The target is a CS domain-containing protein from Elysia, with this sequence: MPDDDHTDYKVLKRVLGEVCSRDHHKGVVTVEIPCDKLIPTDNRNLPKGGTCNVRFGPESACRSFKVKLELIDEKKKTRTLWNFELRRLPGPIDKQKSSWTIVKGMIVFKLHKLEENDDWTPLVQARGIDQLLSDESS

The starting design is an 87-residue minibinder: SKDKLLKSVPIKNKDGKTILFINIYLDSDGEPYVDSQAVISESYEKIIKYAKNYIDKDFAKELKKIMKKEGQQSSLIELIIKEVEKQ

The predicted pose of the binder on its target:
């Protein structure tokens, strides 16, 4: 592979951060990851002008996921790589029941807790949805 | 940035320009994983259609195996795999 098959496109690397989460009490937690350049397509997992790749953690009692979002701006001749990592959720999730959707301006994860009655609210209030994202203690 | 590129397949449009790479990398722990690199903006329907000319059944099977093992999800790559498997 030529490493630079498209030399005119400037590659910008970004980290997606600052998320909102909501525990719905029915074993579902939503996590919203804002990205103002996202435009949905008629496929709920595909953004316009790019790709979105999700990796859930490999354990059956999954507590992590990564997102790599790549968007091309043809007018600016740029390729923006956005990364997000949730390293440790307050509790494990059911990967098979969990999903994500691209909507205008954000990626929305619908996480199904393995333990339906597990209340993540105290841990989220103390450390945020990613238990390893806190400053010096991470 | 230190991961080793094991395999790279360019998908090209009708004009011969690469629109997407599908890559297999080896991570720092020695585990293979799949990644894609968009080069030119294109509708996913056209990307899938072009991919049939560059992705064979053996490579599709390899991608599917790696993605399943690594817990990877990508609607675009999964759609390409499905389309190739129909051939």
């Amino acid at each position: 592979m030529p490493d630079d098959d498209h030399t005119d496109y400037k590659v910008l690397k970004r980290v997606l951060g600052e998320v909102c989460s909501r525990d719905h009490h029915k074993g579902v937690v939503t996590v919203e990851i804002p990205c103002d350049k996202l435009i949905p397509t008629d496929n709920r997992n595909l953004p316009k002008g790019g790709t979105c790749n999700v990796r859930f953690g490999p354990e059956s009692a999954c507590r992590s996921f990564k997102v790599k979002l790549e968007l091309i701006d043809e007018k600016k001749k740029t390729r923006t790589l956005w990364n997000f990592e949730l390293r440790r959720l307050p509790g494990p999730i059911d990967k098979q029941k969990s999903s994500w959707t691209i909507v205008k301006g954000m990626i929305v994860f619908k996480l199904h807790k393995l333990e339906e009655n597990d209340d993540w609210t105290p841990l989220v209030q103390a450390r945020g949805i990613d238990q390893l994202l806190s400053d010096e203690s991470s | 940035s230190k991961d080793k590129l094991l395999k790279s397949v360019p998908i090209k449009n009708k004009d011969g320009k690469t629109i997407l790479f599908i890559n297999i990398y080896l991570d720092s722990d020695g585990e293979p994983y799949v990644d894609s690199q968009a080069v030119i903006s294109e509708s996913y329907e056209k990307i899938i259609k072009y991919a049939k000319n560059y992705i064979d059944k053996d490579f599709a099977k390899e991608l599917k195996k790696i993605m399943k093992k690594e817990g990877q999800q990508s609607s675009l790559i999964e759609l390409i795999i499905k389309e190739v498997e129909k051939q």

The site lies mostly on the target's strands. The binder's third strand meets target Asn53, Arg55, Lys68, Glu70 and Ile72, a binder loop forms backbone hydrogen bonds with target Val54 and Phe56, and two binder helices touch the target loop from Asp42 to Leu46. None of these binders has been made or tested, so all structures and outcomes are computed. The starting design is our first lead, and substitutions always refer to the binder.

Should Phe21Ile/Gln73Val be avoided? Not necessarily; it is predicted to be neutral. Binder position 21 has no stable contact either way. In the binder's loop, Val73 still rests against target Trp100 but gives up glutamine's backbone bond to target Val54 and its contact with Phe56. The contacts do not explain why these losses are tolerated, and the lead is unchanged.

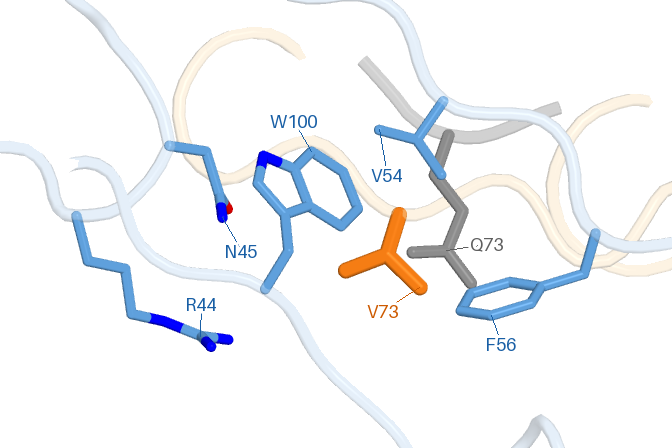
Gln73Val near target Val54, Phe56 and Trp100, with the old side chain gray, the new one orange and target residues blue. Only one of the repeated predictions is pictured each time, with dashes for its possible hydrogen bonds; only those that persist from model to model count as bonds in the text.

What verdict would you give Tyr44Trp? Neutral; predicted binding is flat, and the lead stays. On the binder's first helix, tryptophan covers target Asn43 and Leu46 as tyrosine does, but loses the hydrogen bond to target Asp42. That bond may matter less than the aromatic packing.

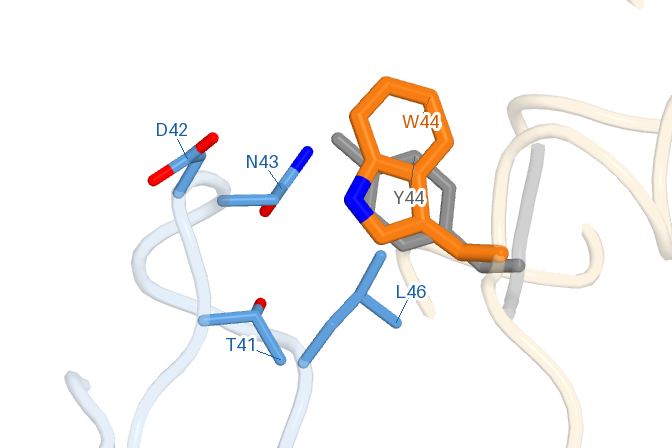
Tyr44Trp beside target Asp42, Asn43 and Leu46.

Is Thr18Ile/Gln37His a stronger or weaker binder than the current lead? Neither; it is modelled about on par and is not kept. Binder position 18 stays out of steady contact, while strand position 37 exchanges packing against target Arg79 for a glancing touch on target Glu70. That packing appears dispensable.

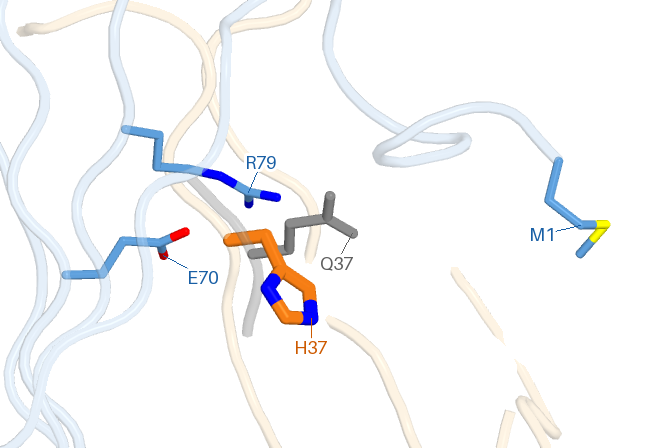
Gln37His beside target Glu70 and Arg79.

Judge the Ala38Leu/Glu70Gln variant: does binding drop? No, it is predicted to climb, making this the current lead. Binder Leu38 keeps the backbone bond to target Glu70 and reaches target Gly50 and Thr51, the latter now also met by binder Leu76. Binder Gln70 replaces a salt bridge to target Arg55 with a hydrogen bond. Broader packing may help, but the two effects cannot be separated.

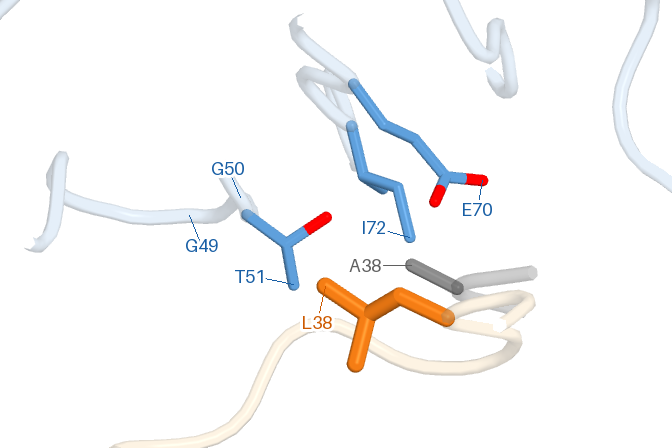
Ala38Leu among target Gly50, Thr51, Glu70 and Ile72.

If Leu76Ile were the only difference from the current lead, would binding remain the same? No, it would be expected to increase, and the substitution is kept. Both side chains reach target Thr51 from the binder's third helix. Isoleucine branches closer to the backbone and may seat the binder differently: binder Asp35 gains a hydrogen bond to target Asn53, and binder Leu5 and Phe21 meet target Pro2.

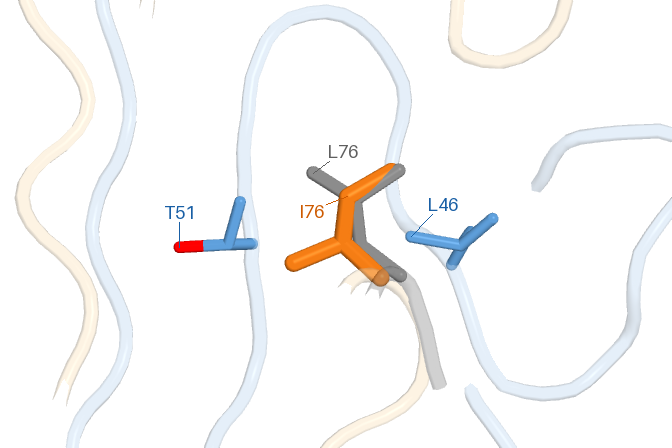
Leu76Ile beside target Leu46 and Thr51.

Should Gln70Asn/Gln72Ser be avoided? Yes, predicted binding drops. On the binder's second helix, the shorter Asn70 loses the hydrogen bond to target Arg55, although binder Ser72 still lies against that arginine. Binder Ile76 also leaves target Thr51. Reduced reach is a plausible cause, though either substitution could be responsible.

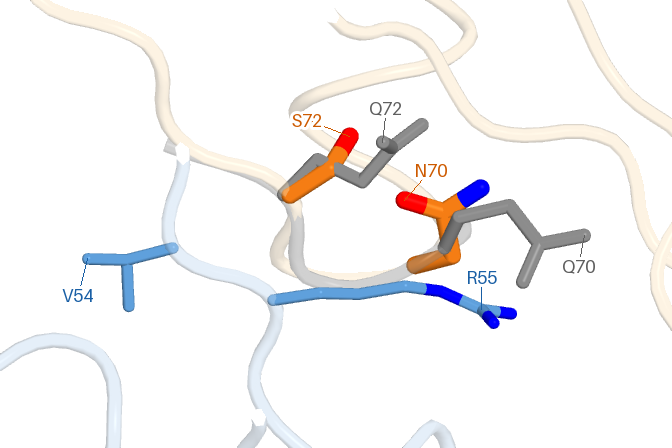
Gln70Asn/Gln72Ser beside target Val54 and Arg55.

What verdict would you give Leu38Tyr/Ile40Gly? Unfavourable; modelled binding goes down. Binder Tyr38 adds packing against target Gly49 and Glu70, but binder Ser41 loses target Ile72. Binder position 40 only grazes the target in either form. The ring may be too bulky, or glycine may loosen the loop.

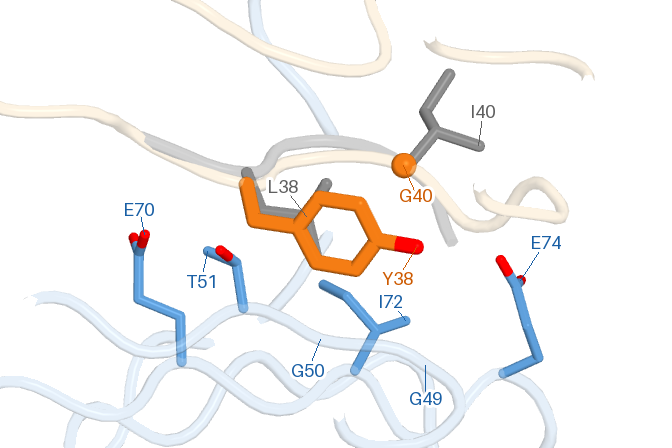
Leu38Tyr/Ile40Gly near target Gly49, Thr51, Glu70 and Ile72.

Is Tyr44Lys/Ile76Trp stronger or weaker than the current lead? Weaker, by prediction. Binder Lys44 gains a salt bridge to target Asp42 but leaves Asn43, while binder Trp76 adds contact with target Leu46 and a hydrogen bond to the target's Gly50 backbone. Packing against target Pro2 disappears. The new bonds may not repay the loss of one ring or the bulk of another.

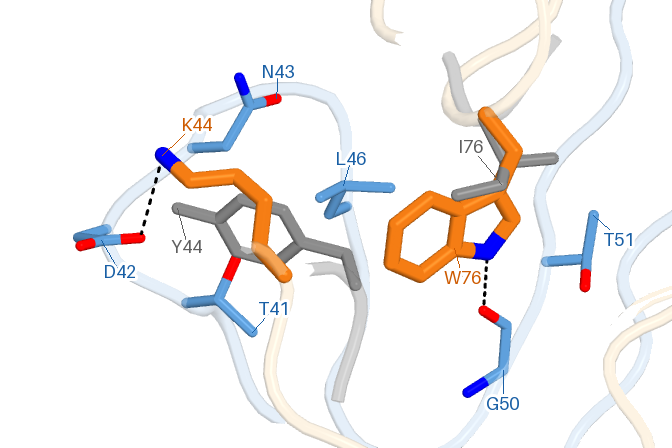
Tyr44Lys/Ile76Trp near target Asp42, Leu46, Gly50 and Thr51.

Judge the Tyr33Thr/Asp35Glu variant: does binding drop? Yes, in the prediction it does. On the binder's third strand, Thr33 hardly reaches target Arg55, where tyrosine lay against it. Binder Glu35 keeps the salt bridge to target Lys68 but loses the packing there and the hydrogen bond to target Asn53. Preserving charge seems insufficient for this pair.

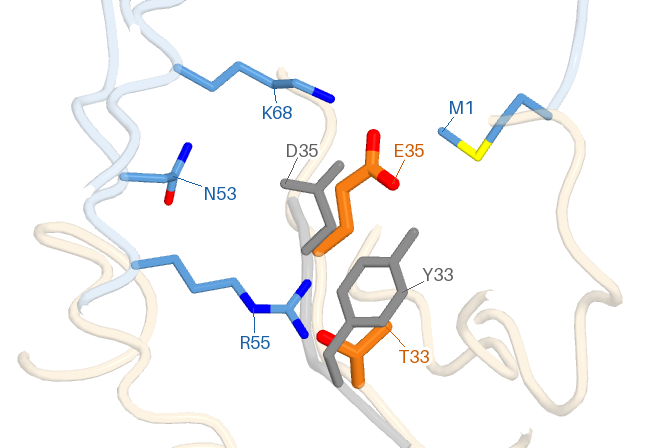
Tyr33Thr/Asp35Glu beside target Asn53, Arg55 and Lys68.

If Phe21Ile/Ser75Ala were the only difference, would binding remain the same? No, computed binding increases, and both substitutions are carried forward. Binder Ala75 stays against target Asn45 and Leu46 without serine's hydrogen bond, and binder position 21 leaves target Pro2. The contacts show no clear gain, though alanine may stabilize the binder's third helix.

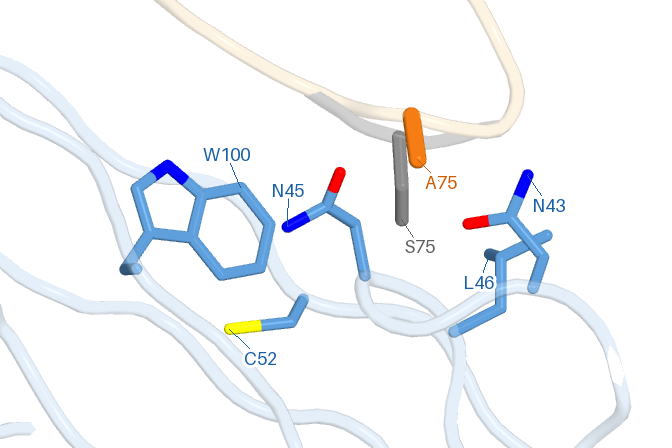
Ser75Ala beside target Asn45 and Leu46.

Should Leu79Thr be avoided? Yes, binding is predicted to fall. Binder Leu79 only brushes target Asn43 and Leu46, and threonine retains just the first of these. Binder Gln37 also leaves target Arg79. Being more polar and a poorer helix former, threonine may unsettle the third helix.

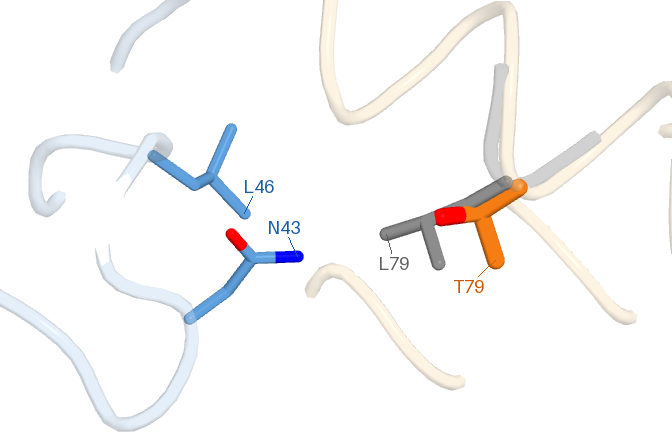
Leu79Thr near target Asn43 and Leu46.

What verdict would you give Tyr33Lys/Gln73Met? Very unfavourable; predicted binding falls sharply. Binder Lys33 brings a positive charge against target Arg55, and binder Met73 touches target Trp100 without glutamine's hydrogen bond. Binder Asp35 also loses its salt bridge to target Lys68. Repulsion and lost polar contacts could both contribute.

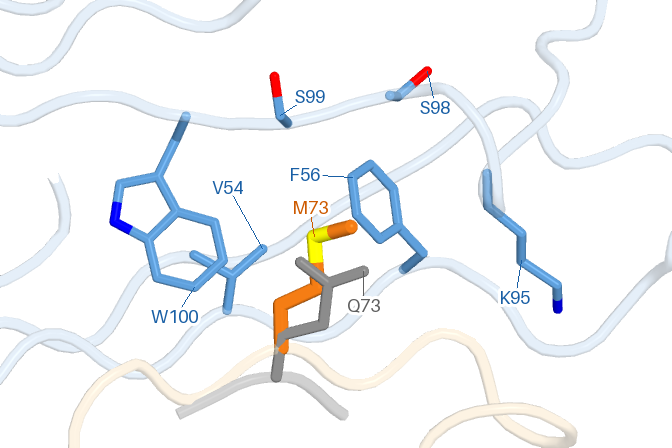
Gln73Met beside target Val54, Phe56 and Trp100.

Is Lys17Arg/Tyr44Arg stronger or weaker than the current lead? Far weaker, as modelled. Binder Arg17 merely skims target Asp8 from a loop. Binder Arg44 forms a salt bridge with target Asp42 and keeps Leu46, but loses tyrosine's packing against target Asp42 and Asn43. As with lysine, a complementary charge seems a poor replacement for the ring, though neither was tried alone.

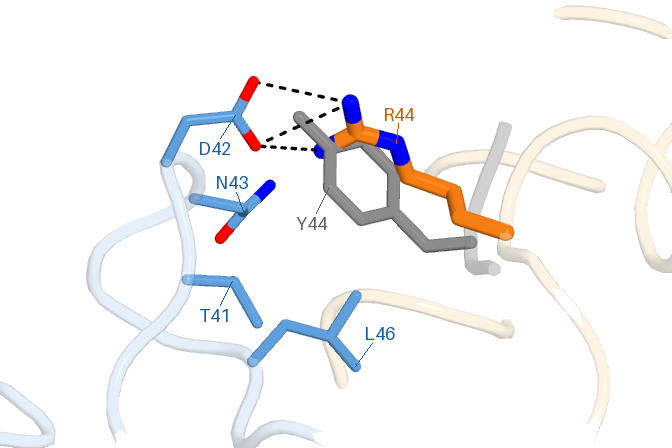
Tyr44Arg beside target Asp42, Asn43 and Leu46.

Judge the Leu38Val/Val39Gln variant: does binding drop? No, predicted binding rises, and this becomes the current lead. Binder Val38 keeps the backbone bond to target Glu70 and the contact with Ile72, packing against target Glu70 in place of Gly50 and Thr51. Binder Gln39 gives up packing against target His6 and Thr7. Valine's compact shape and preference for strands may suit position 38.

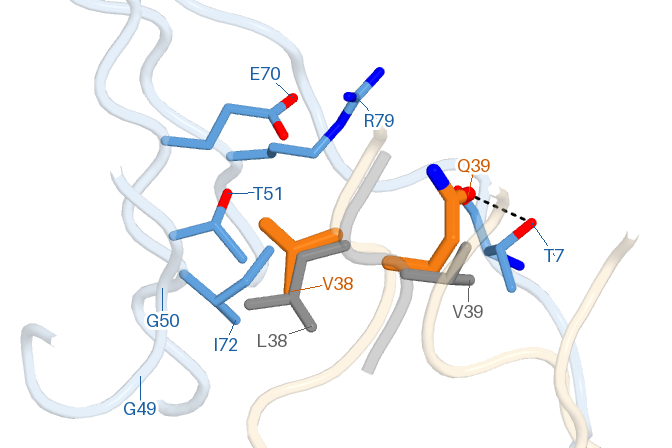
Leu38Val/Val39Gln near target Thr7, Thr51, Glu70 and Ile72.

If Val38Leu/Asn53Lys were the only difference, would binding remain the same? No, it would be expected to decrease. Binder Leu38 returns to target Gly50 and Thr51 and stops packing against target Glu70. The binder's own position 53, in its first helix, has no lasting target contact. This suggests valine is preferable at 38, although an indirect effect of the lysine remains possible.

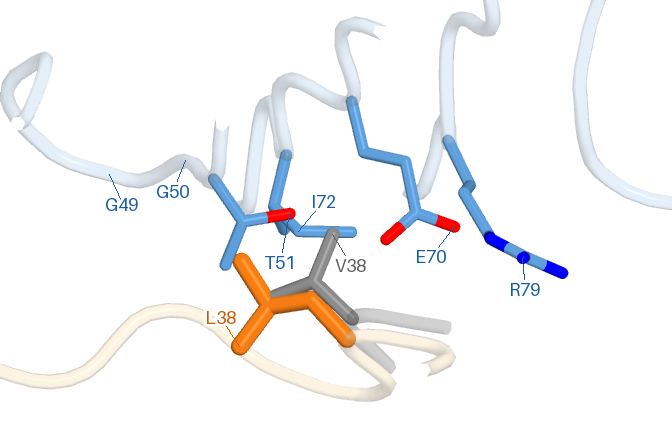
Val38Leu among target Gly50, Thr51, Glu70 and Ile72.

Should Thr18Lys/Tyr33Glu be avoided? Yes, modelled binding drops steeply. Binder Lys18 just grazes target Asp5 and Thr7. Binder Glu33 turns tyrosine's light touch on target Arg55 into a salt bridge, and binder Asp27 forms one there too. These gains do not explain the fall, though crowding acidic groups or removing the ring may be costly.

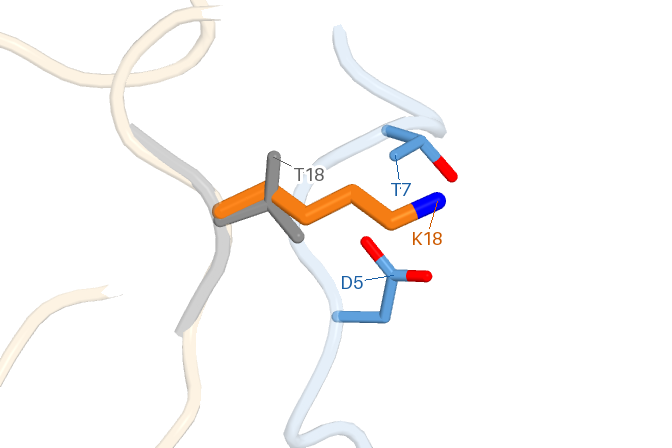
Thr18Lys near target Asp5 and Thr7.

What verdict would you give Asp27Glu/Gln73Asn? Very unfavourable; computed binding goes far down. Glu27, on the binder's second strand, goes from aspartate's faint contact with target Arg55 to a salt bridge. Binder Asn73 keeps the backbone bond to target Val54 but loses the hydrogen bond to target Trp100. That loss may contribute, but valine was tolerated without the bond earlier, so it is an incomplete explanation.

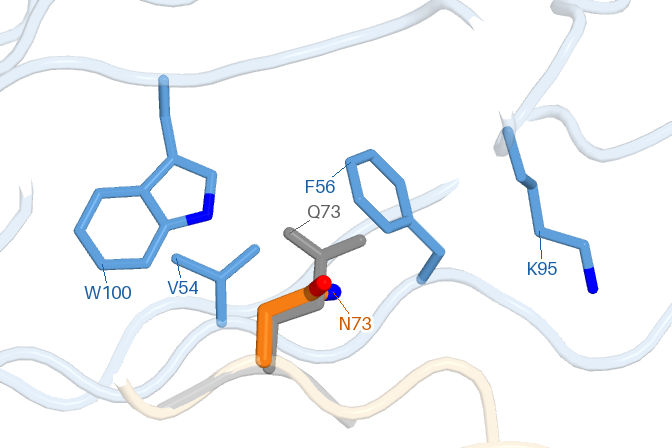
Gln73Asn beside target Val54, Phe56 and Trp100.

Is Gln72Asn/Ser74Asn stronger or weaker than the current lead? Stronger in the prediction, so both are kept. In the binder's loop, Asn72 eases away from target Arg55, while Asn74 adds packing to the hydrogen bond with target Asn53. Binder Asp27 and Tyr33 now engage target Arg55, although binder Ser36 and Tyr44 lose hydrogen bonds. A closer fit around target Asn53 and Arg55 may outweigh those losses.

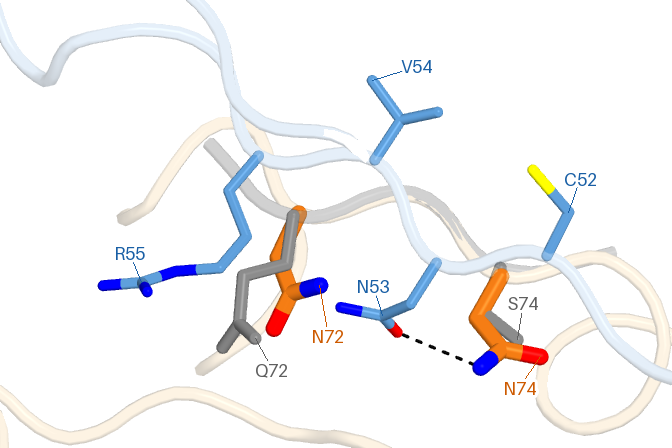
Gln72Asn/Ser74Asn beside target Asn53, Val54 and Arg55.

Judge the Asp35Thr/Asn74Ser variant: does binding drop? Yes, it is predicted to drop a long way. Binder Thr35 cannot form the salt bridge to target Lys68, and both new side chains scarcely reach target Asn53, which their predecessors pressed against. New hydrogen bonds from binder Ser36 to that asparagine apparently do not compensate.

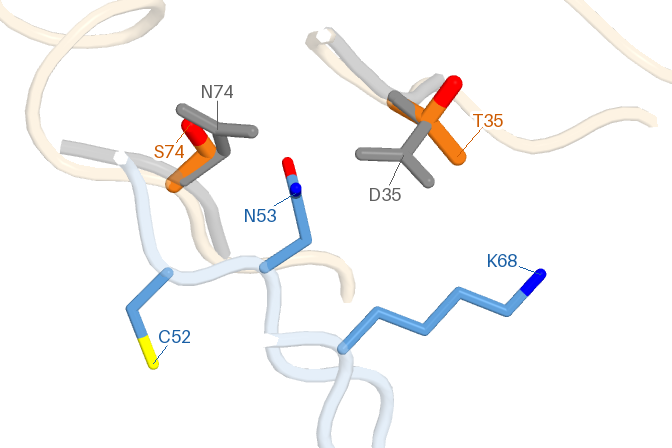
Asp35Thr/Asn74Ser near target Cys52, Asn53 and Lys68.

The best design overall carries Phe21Ile/Ala38Val/Val39Gln/Glu70Gln/Gln72Asn/Ser74Asn/Ser75Ala/Leu76Ile. It is predicted to bind far better than the start, with a confidently modelled interface.

Its sequence is: SKDKLLKSVPIKNKDGKTILIINIYLDSDGEPYVDSQVQISESYEKIIKYAKNYIDKDFAKELKKIMKKQGNQNAIIELIIKEVEKQ

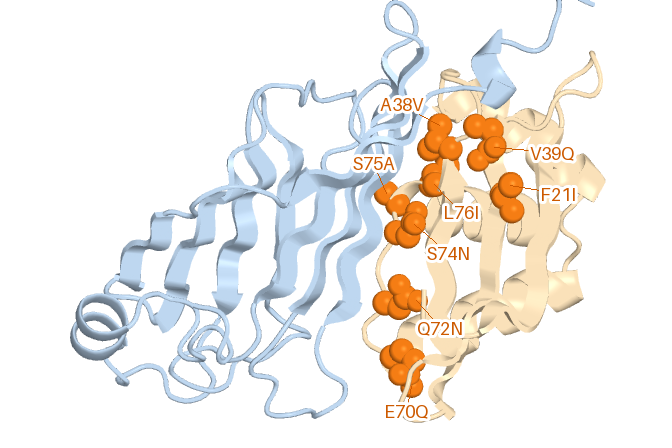
The final complex, with the target pale blue, the binder pale orange and side chains that differ from the start as orange spheres.

Against this target, the predictions favour backbone hydrogen bonds supported by closely fitting side chains. Binder Gly71 and Gln73 bond to the backbone of target Phe56 and Val54, while the backbones of binder Val38 and Ser41 bond to target Glu70 and Glu74. Modest nonpolar side chains suit the nearby surfaces: valine at binder position 38 against target Ile72, alanine at 75 against target Asn45 and Leu46, and isoleucine at 76 against target Thr51. Only the isoleucine's benefit is seen in isolation.

For the polar contacts, the predictions favour aspartate at binder position 35 beside target Lys68 and Asn53, asparagine at 74 against target Asn53, and glutamine at 73 reaching target Trp100. They also favour keeping aromatic rings at binder positions 33 and 44, over target Arg55 and Leu46 respectively, and leucine at 79.

They disfavour variants that swap those rings for charged residues, put bulky aromatics at binder position 38 or 76, or replace binder Asp35, although this evidence comes from paired substitutions. An added salt bridge to target Asp42 or Arg55 is, by itself, no reason to expect stronger binding.